A methionine on one of the target's strands marks this site, a greasy side chain with charged and polar neighbours. The target is a Nudix hydrolase domain-containing protein from Desulfovibrio, possibly a single domain of it, and the binder is a 79-residue minibinder. Every structure and outcome here is computed, with nothing measured in a lab.

Target: MDQSLYPGLKNAASFLEVVDGRNAPLCIMAEKDVLRQRLRHRATALLIRDSTGRALLSFREGQGWGFSSFAMVRAGQSFEECARDMLQEDWGEQGGRLLSLGLCPPCRESRQAFVALFEARLPAALAAQKALDPDRSMLLDYDELKGLGAHFGDLLSPFMRVAVQGGYVRPR

Starting binder: MKKFEVNTIDIDDIIKPLLSEGDGESKEISKSTDDDDEDIIVVHEYDGRYFIFFDGDEDEAHEIDDKDKLAELIEQIIK

The predicted pose of the binder on its target:
Amino acid sequence: MDQSLYPGLKNAASFLEVVDGRNAPLCIMAEKDVLRQRLRHRATALLIRDSTGRALLSFREGQGWGFSSFAMVRAGQSFEECARDMLQEDWGEQGGRLLSLGLCPPCRESRQAFVALFEARLPAALAAQKALDPDRSMLLDYDELKGLGAHFGDLLSPFMRVAVQGGYVRPR
Amino acid sequence: MKKFEVNTIDIDDIIKPLLSEGDGESKEISKSTDDDDEDIIVVHEYDGRYFIFFDGDEDEAHEIDDKDKLAELIEQIIK
């Protein structure tokens, strides 16, 4: 994609691809306009697991407990590139294997984003180190996550709740 | 410039005049927001090219490649 052909593209981090209901590109648009007009766009969620298969949830002020990382896909960026950037930037892992968990269609909870869901494993020591602050992160096995979703779902971020209830987060 | 309210609009009332009324046509969409503000969205056609901009910011117009993509984008805006 040639970003130089789109007026208003001043900072690649500030621009998103607007898509139709089949995830086909329509235009590049400033993030503020995409979000204000609630236009379909793209995002990526990353679920970190430790060696025992526990999922690492991250706390986001104003939302609750959600995916380990979540970011909008920038214009000119693929879903996988977004996921790899998050894995490197947030978790320090450059060459780790990403497993696709699927593509969640646009919904209110994702602010109309198609969300590509990825999973990556970290060595147990690194995952434990990253989860040391219980106010910001926690490691849950599947039974704990299922129970949280069933009985304390309002503690999950809105999109995390959608993903858990939609079966995107499975035992590993 | 004809102004449209989002809750009562048929997308064809925006698109058809842009395609048939000659070069340089603009249409305006008025949309109520969650903040009790009103968003003004302008759709403009010139020389076979389509543009959309928000709140009068003509300097940050977003170009749309063709009429089918424009129609899809407008449909998302008015829903």

That methionine, target M29, sits under the binder's F54, H62 and L73. Nearby, a target helix presents K32, D33, R36 and Q37, while target D20, L26 and R40 meet the binder's second helix. Mutations are always in the binder, and their contact partners are always target residues. Each variant is built on the incumbent, the best design so far, and compared with it.

The variant bearing D to N at position 37, F to L at 54, E to D at 60 and E to W at 63 is predicted to underperform the incumbent. On the fourth strand, L54 still covers target M29 and D33 but loses the ring's contact with Q37. In the following loop, D60 keeps the salt bridge to K32 while bringing negative charge near D33. Either could outweigh the new packing of W63 on L5.

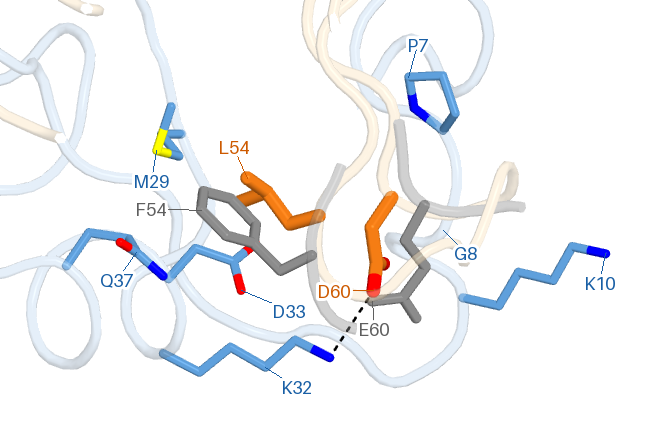
E to D at 60 and F to L at 54 near target M29, K32, D33 and Q37, with old side chains gray, new ones orange and target residues blue. Dashes in these pictures mark polar contacts in a single prediction; only those that persist from model to model count as bonds in the text.

The computed call for K to I at position 31, D to E at 37, K to L at 69 and E to R at 72 is a heavy loss. No reliable pose emerges, so explanations are tentative. Isoleucine cannot make the hydrogen bond that binder K31 gives target Q37, and R72 puts a positive charge where glutamate paired with R40.

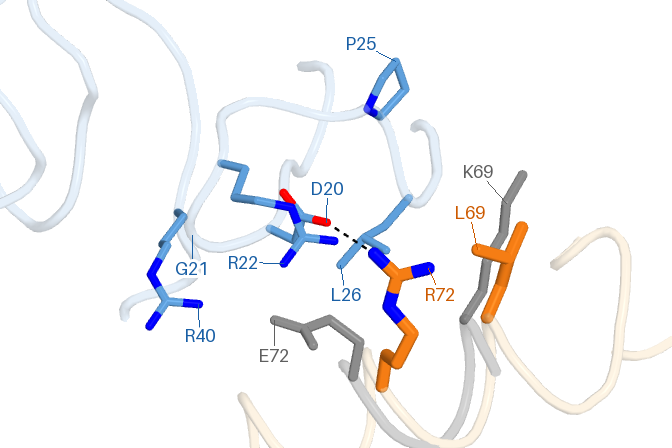
E to R at 72 and K to L at 69 beside target D20, L26 and R40.

With D to E at position 35, H to F at 62, E to K at 72 and L to F at 73, predicted binding deteriorates. Both new rings rest on target C27 and M29, but F62 gives up the histidine's hydrogen bond to D33, a plausible cost. K72 switches salt-bridge partners from R40 to D20. Binder Q76 and I77 gain packing on L39, yet the incumbent stays.

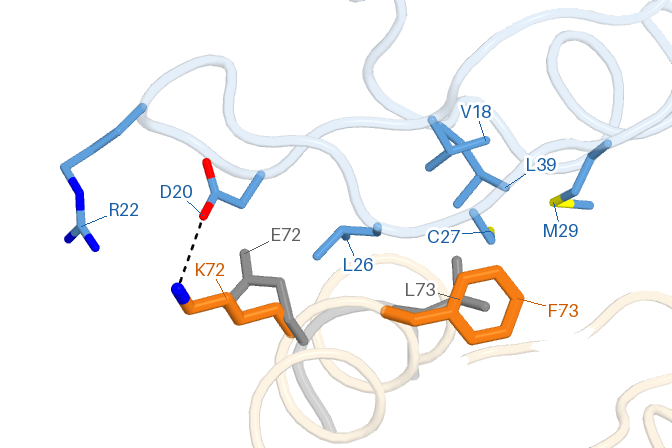
L to F at 73 and E to K at 72 among target D20, L26, C27, M29 and L39.

Together, F to H at position 54, I to V at 64 and Q to D at 76 make for a much worse binder in the prediction. The complex has no trustworthy pose. In the incumbent, binder Q76 hydrogen-bonds to the backbone of target V19 and R40; aspartate is shorter and has no side-chain donor. Histidine also brings polarity against M29, so the blame may be shared.

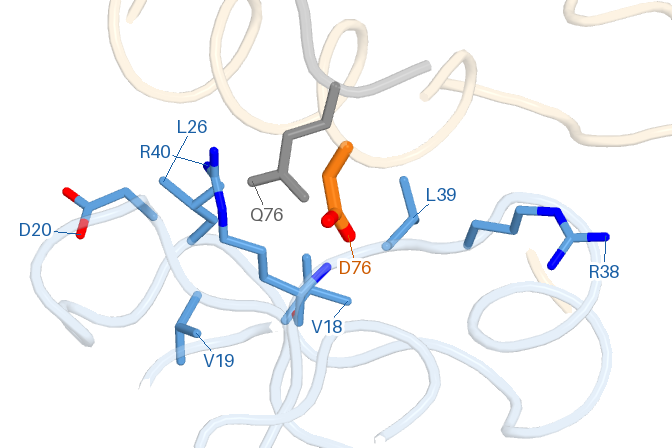
Q to D at 76 near target V19 and R40, with the variant laid onto the earlier design's pose.

The binder carrying E to F at position 60, H to Y at 62 and E to K at 72 is predicted to outperform the incumbent, and all three mutations carry forward. Like the histidine, Y62 packs on target M29 and hydrogen-bonds to D33, but it also bonds to the backbone of A30, which may explain the gain. F60 surrenders the K32 salt bridge and only grazes F15. K72 pairs with D20, despite the like charge of R22 nearby. That mutation also appeared in a losing variant, so its own worth is unclear.

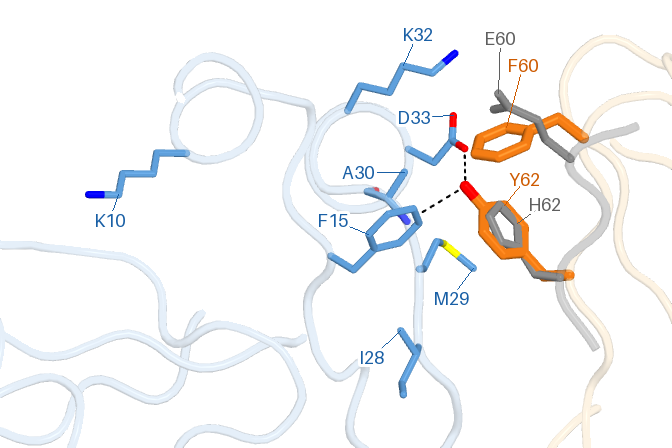
H to Y at 62 and E to F at 60 beside target F15, M29, A30, K32 and D33.

For D to E at position 34, D to R at 39 and K to D at 69, the modelled result is a loss. Binder D39, on the third strand, forms a salt bridge with target R36 and a hydrogen bond with Q37; arginine merely leans on Q37. E34 also drops the salt bridge to R38, while D69 still touches L26. Losing acidic partners for the target's arginines is the likely cost.

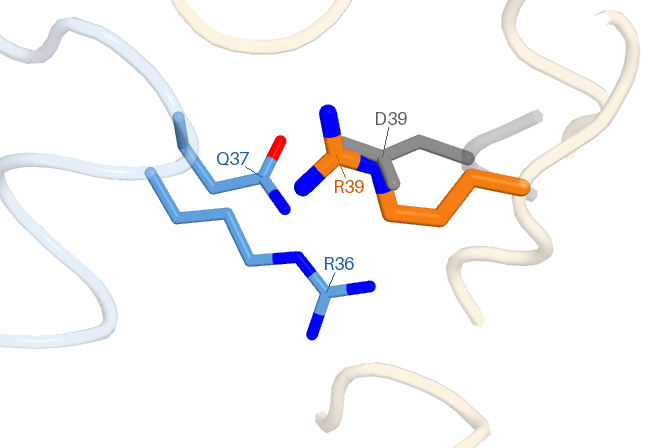
D to R at 39 facing target R36 and Q37.

Predicted binding deteriorates sharply with D to E at position 39, I to K at 41, Y to F at 62 and Q to N at 76. No pose is dependable. Three of these mutations look conservative, but phenylalanine lacks the hydroxyl that binder Y62 offers target A30 and D33, and the changes at 39 and 76 alter the reach of hydrogen-bonding groups. These contacts may depend on exact geometry.

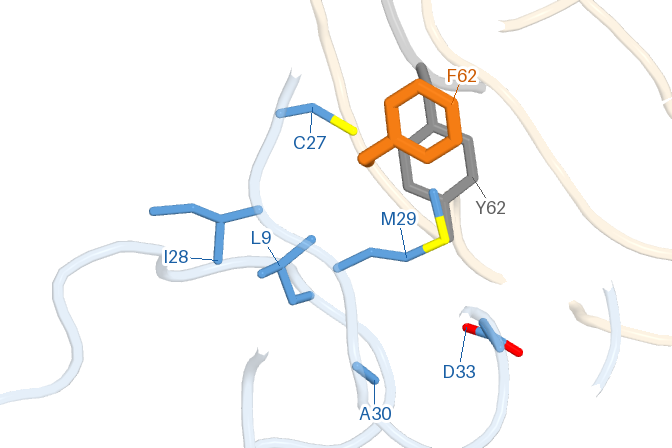
Y to F at 62 beside target M29, A30 and D33.

Against the target, D to S at position 57, E to P at 58, D to E at 59 and D to T at 66 are expected to make a better binder, and this variant becomes the incumbent. None of the old loop residues holds a steady contact. Now S57 hydrogen-bonds to target D33, E59 restores a salt bridge to K32, and binder F60 settles onto F15. P58 and T66 stay clear of the target, though proline may stiffen the loop. Shedding negative charge near D33 could also help.

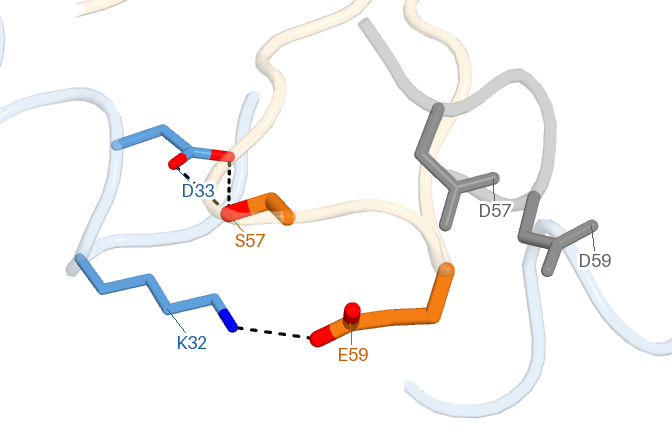
D to S at 57 and D to E at 59 near target K32 and D33, with the old binder laid onto the new pose.

The variant with F to M at position 54, E to Y at 59, A to F at 61 and Y to Q at 62 falls far short of the incumbent in the prediction. Neither M54 nor Q62 packs on target M29, and the tyrosine's hydrogen bonds disappear. Y59 loses the K32 salt bridge, and F61 fails to keep alanine's contact with L5. Uncovering the methionine probably contributes.

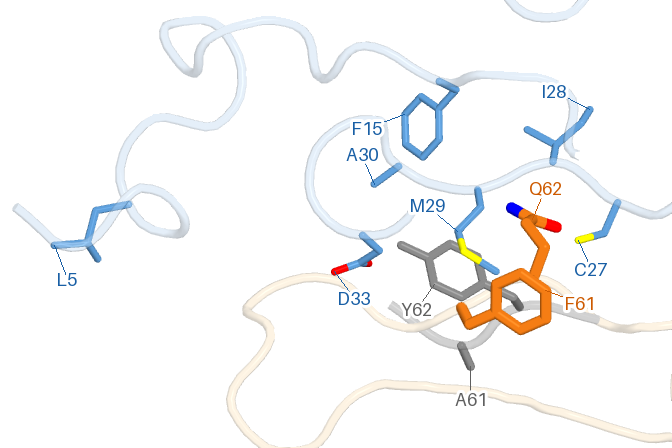
Y to Q at 62 and A to F at 61 near target L5, M29, A30 and D33.

The computed call for D to W at position 39, F to K at 54 and Q to M at 76 is a large loss. K54 forms a salt bridge with target D33 but leaves M29 and sits near the like-charged R36. W39 and M76 replace polar bonds with packing alone. The pose shifts, and binder D34, S57 and E59 lose their partners too, so the damage extends beyond the mutated positions.

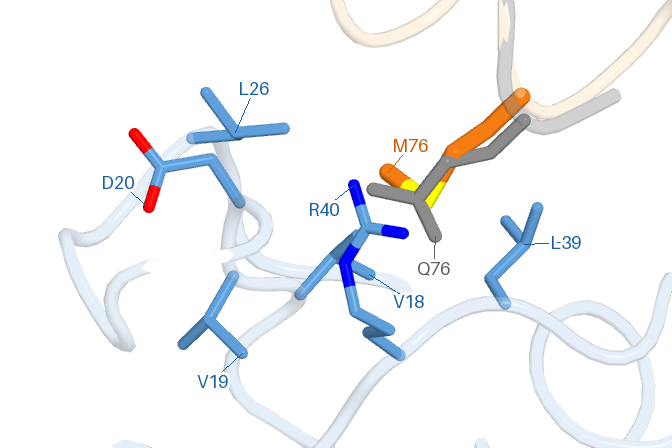
Q to M at 76 beside target V19, L39 and R40.

With D to P at position 23, G to E at 56 and I to L at 77, predicted binding holds steady. P23 is away from the interface, E56 rests against target R36 without a salt bridge, and L77 packs on Q37 and L39, which isoleucine only brushes. This extra packing brings no evident benefit, and the incumbent is kept.

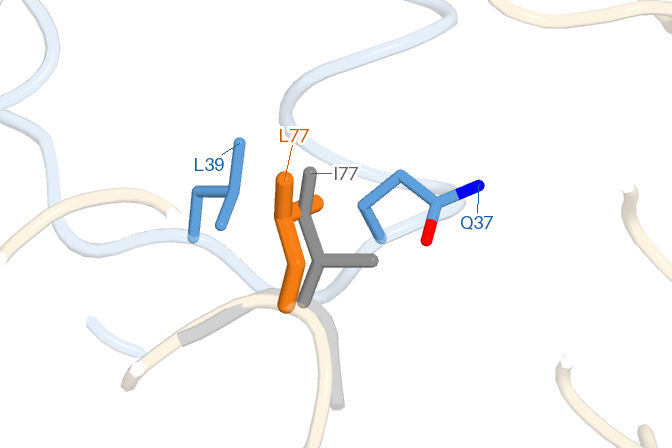
I to L at 77 beside target Q37 and L39.

Combining D to V at position 34, F to I at 54, A to E at 61 and I to M at 77 makes for a worse binder, as modelled. I54 keeps target D33 and Q37 but misses M29; no replacement tried here spans all three in a reliable pose, as phenylalanine does. V34 touches R38 without a charge to pair with it, and E61 leaves L5. M77's packing on L39 does not appear to compensate.

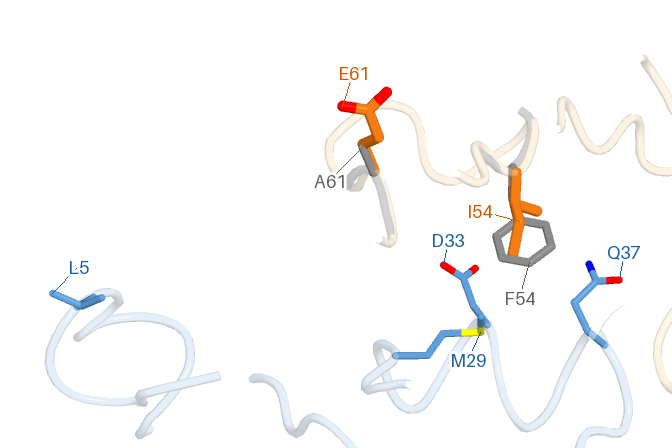
F to I at 54 and A to E at 61 near target L5, M29, D33 and Q37.

The binder bearing D to E at position 39, Y to E at 62 and K to W at 69 is predicted to trail the incumbent by a wide margin. Its placement is too uncertain to read contacts from. Glutamate at 62 would remove a ring from target M29 and bring an acid toward D33, an unpromising exchange, though the other mutations may contribute.

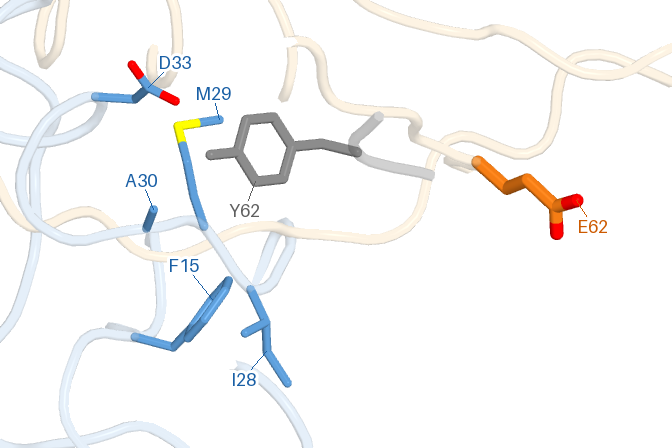
Y to E at 62 near target M29, A30 and D33, with the variant laid onto the earlier design's pose.

For K to I at position 31, K to E at 69 and Q to Y at 76, the prediction is a steep loss. I31 lets go of target Q37, and E69 of L26. Y76 keeps a hydrogen bond to the backbone of R40 but not that of V19. The pose moves, breaking the salt bridges of binder D34 and K72, perhaps because the ring cannot sit as glutamine does.

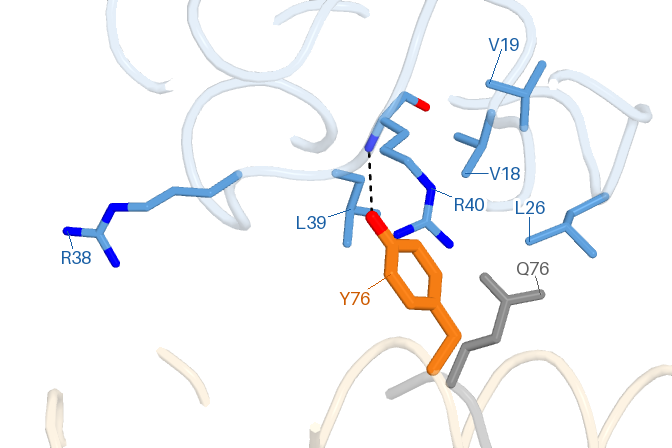
Q to Y at 76 near target V19, L39 and R40, with the old binder laid onto the new pose.

With F to L at position 60, K to R at 69, L to M at 73 and I to H at 77, expected binding deteriorates greatly. There is no credible pose to explain why. In the incumbent, binder F60 lies across target F15, A30 and K32, and L73 bridges M29 and L39, so even similar side chains might fit less well.

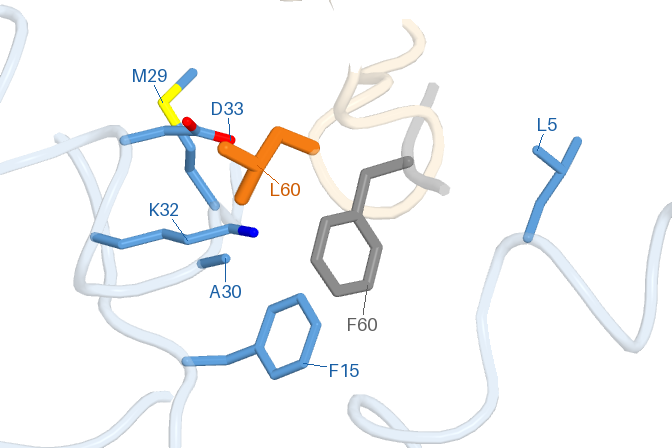
F to L at 60 near target F15, A30 and K32, with the variant laid onto the earlier design's pose.

Against the target, D to W at position 39, E to W at 59 and Y to I at 62 make for a far worse predicted binder. W39 packs on target R36 and Q37 without aspartate's polar bonds, and W59 abandons K32. I62 touches C27 and M29 but cannot hydrogen-bond to A30 or D33. Hydrophobic bulk again seems a poor substitute for matched polar groups.

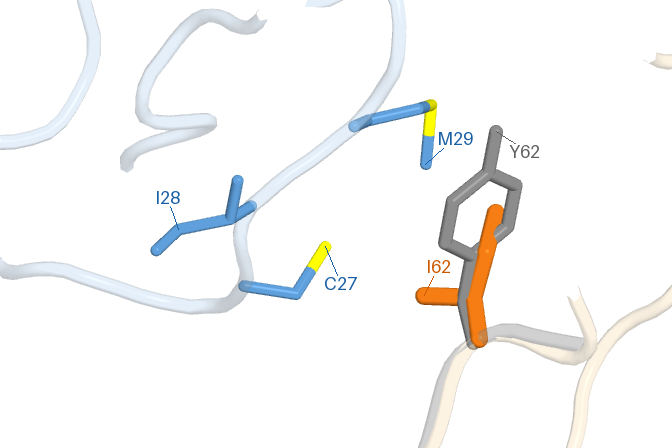
Y to I at 62 beside target C27, I28 and M29, with the old binder laid onto the new pose.

The best design overall combines S57, P58, E59, F60, Y62, T66 and K72. It is predicted to bind better than the starting binder, with a confidently modelled interface.

Final binder: MKKFEVNTIDIDDIIKPLLSEGDGESKEISKSTDDDDEDIIVVHEYDGRYFIFFDGSPEFAYEIDTKDKLAKLIEQIIK

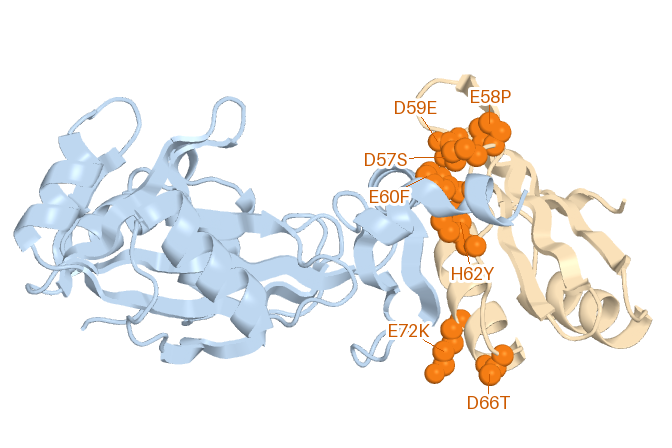
The final complex, with the target pale blue, the binder pale orange and side chains that differ from the start shown as orange spheres.

The predictions favor a covered methionine surrounded by well-matched polar contacts, though no mutation was tested alone. Over target M29, they favor phenylalanine at binder position 54, leucine at 73, and tyrosine at 62, whose ring packs while its hydroxyl reaches target A30 and D33. Alongside, the best design lays F60 on target F15 and the small A61 on target L5.

Around that core, the favored binder offers aspartate at 39 for target R36 and Q37, aspartate at 34 for R38, lysine at 31 for Q37, serine at 57 for D33 and glutamate at 59 for K32. On its second helix, lysines at 69 and 72 rest on target L26, the latter also pairing with D20, and glutamine at 76 grips the backbone of V19 and R40.

The predictions argue against uncovering target M29, placing acids close to D33, and trading polar bonds for hydrophobic bulk. Even near neighbours deserve caution: every variant that replaces binder D39, F54, Y62 or Q76 is computed to fare worse.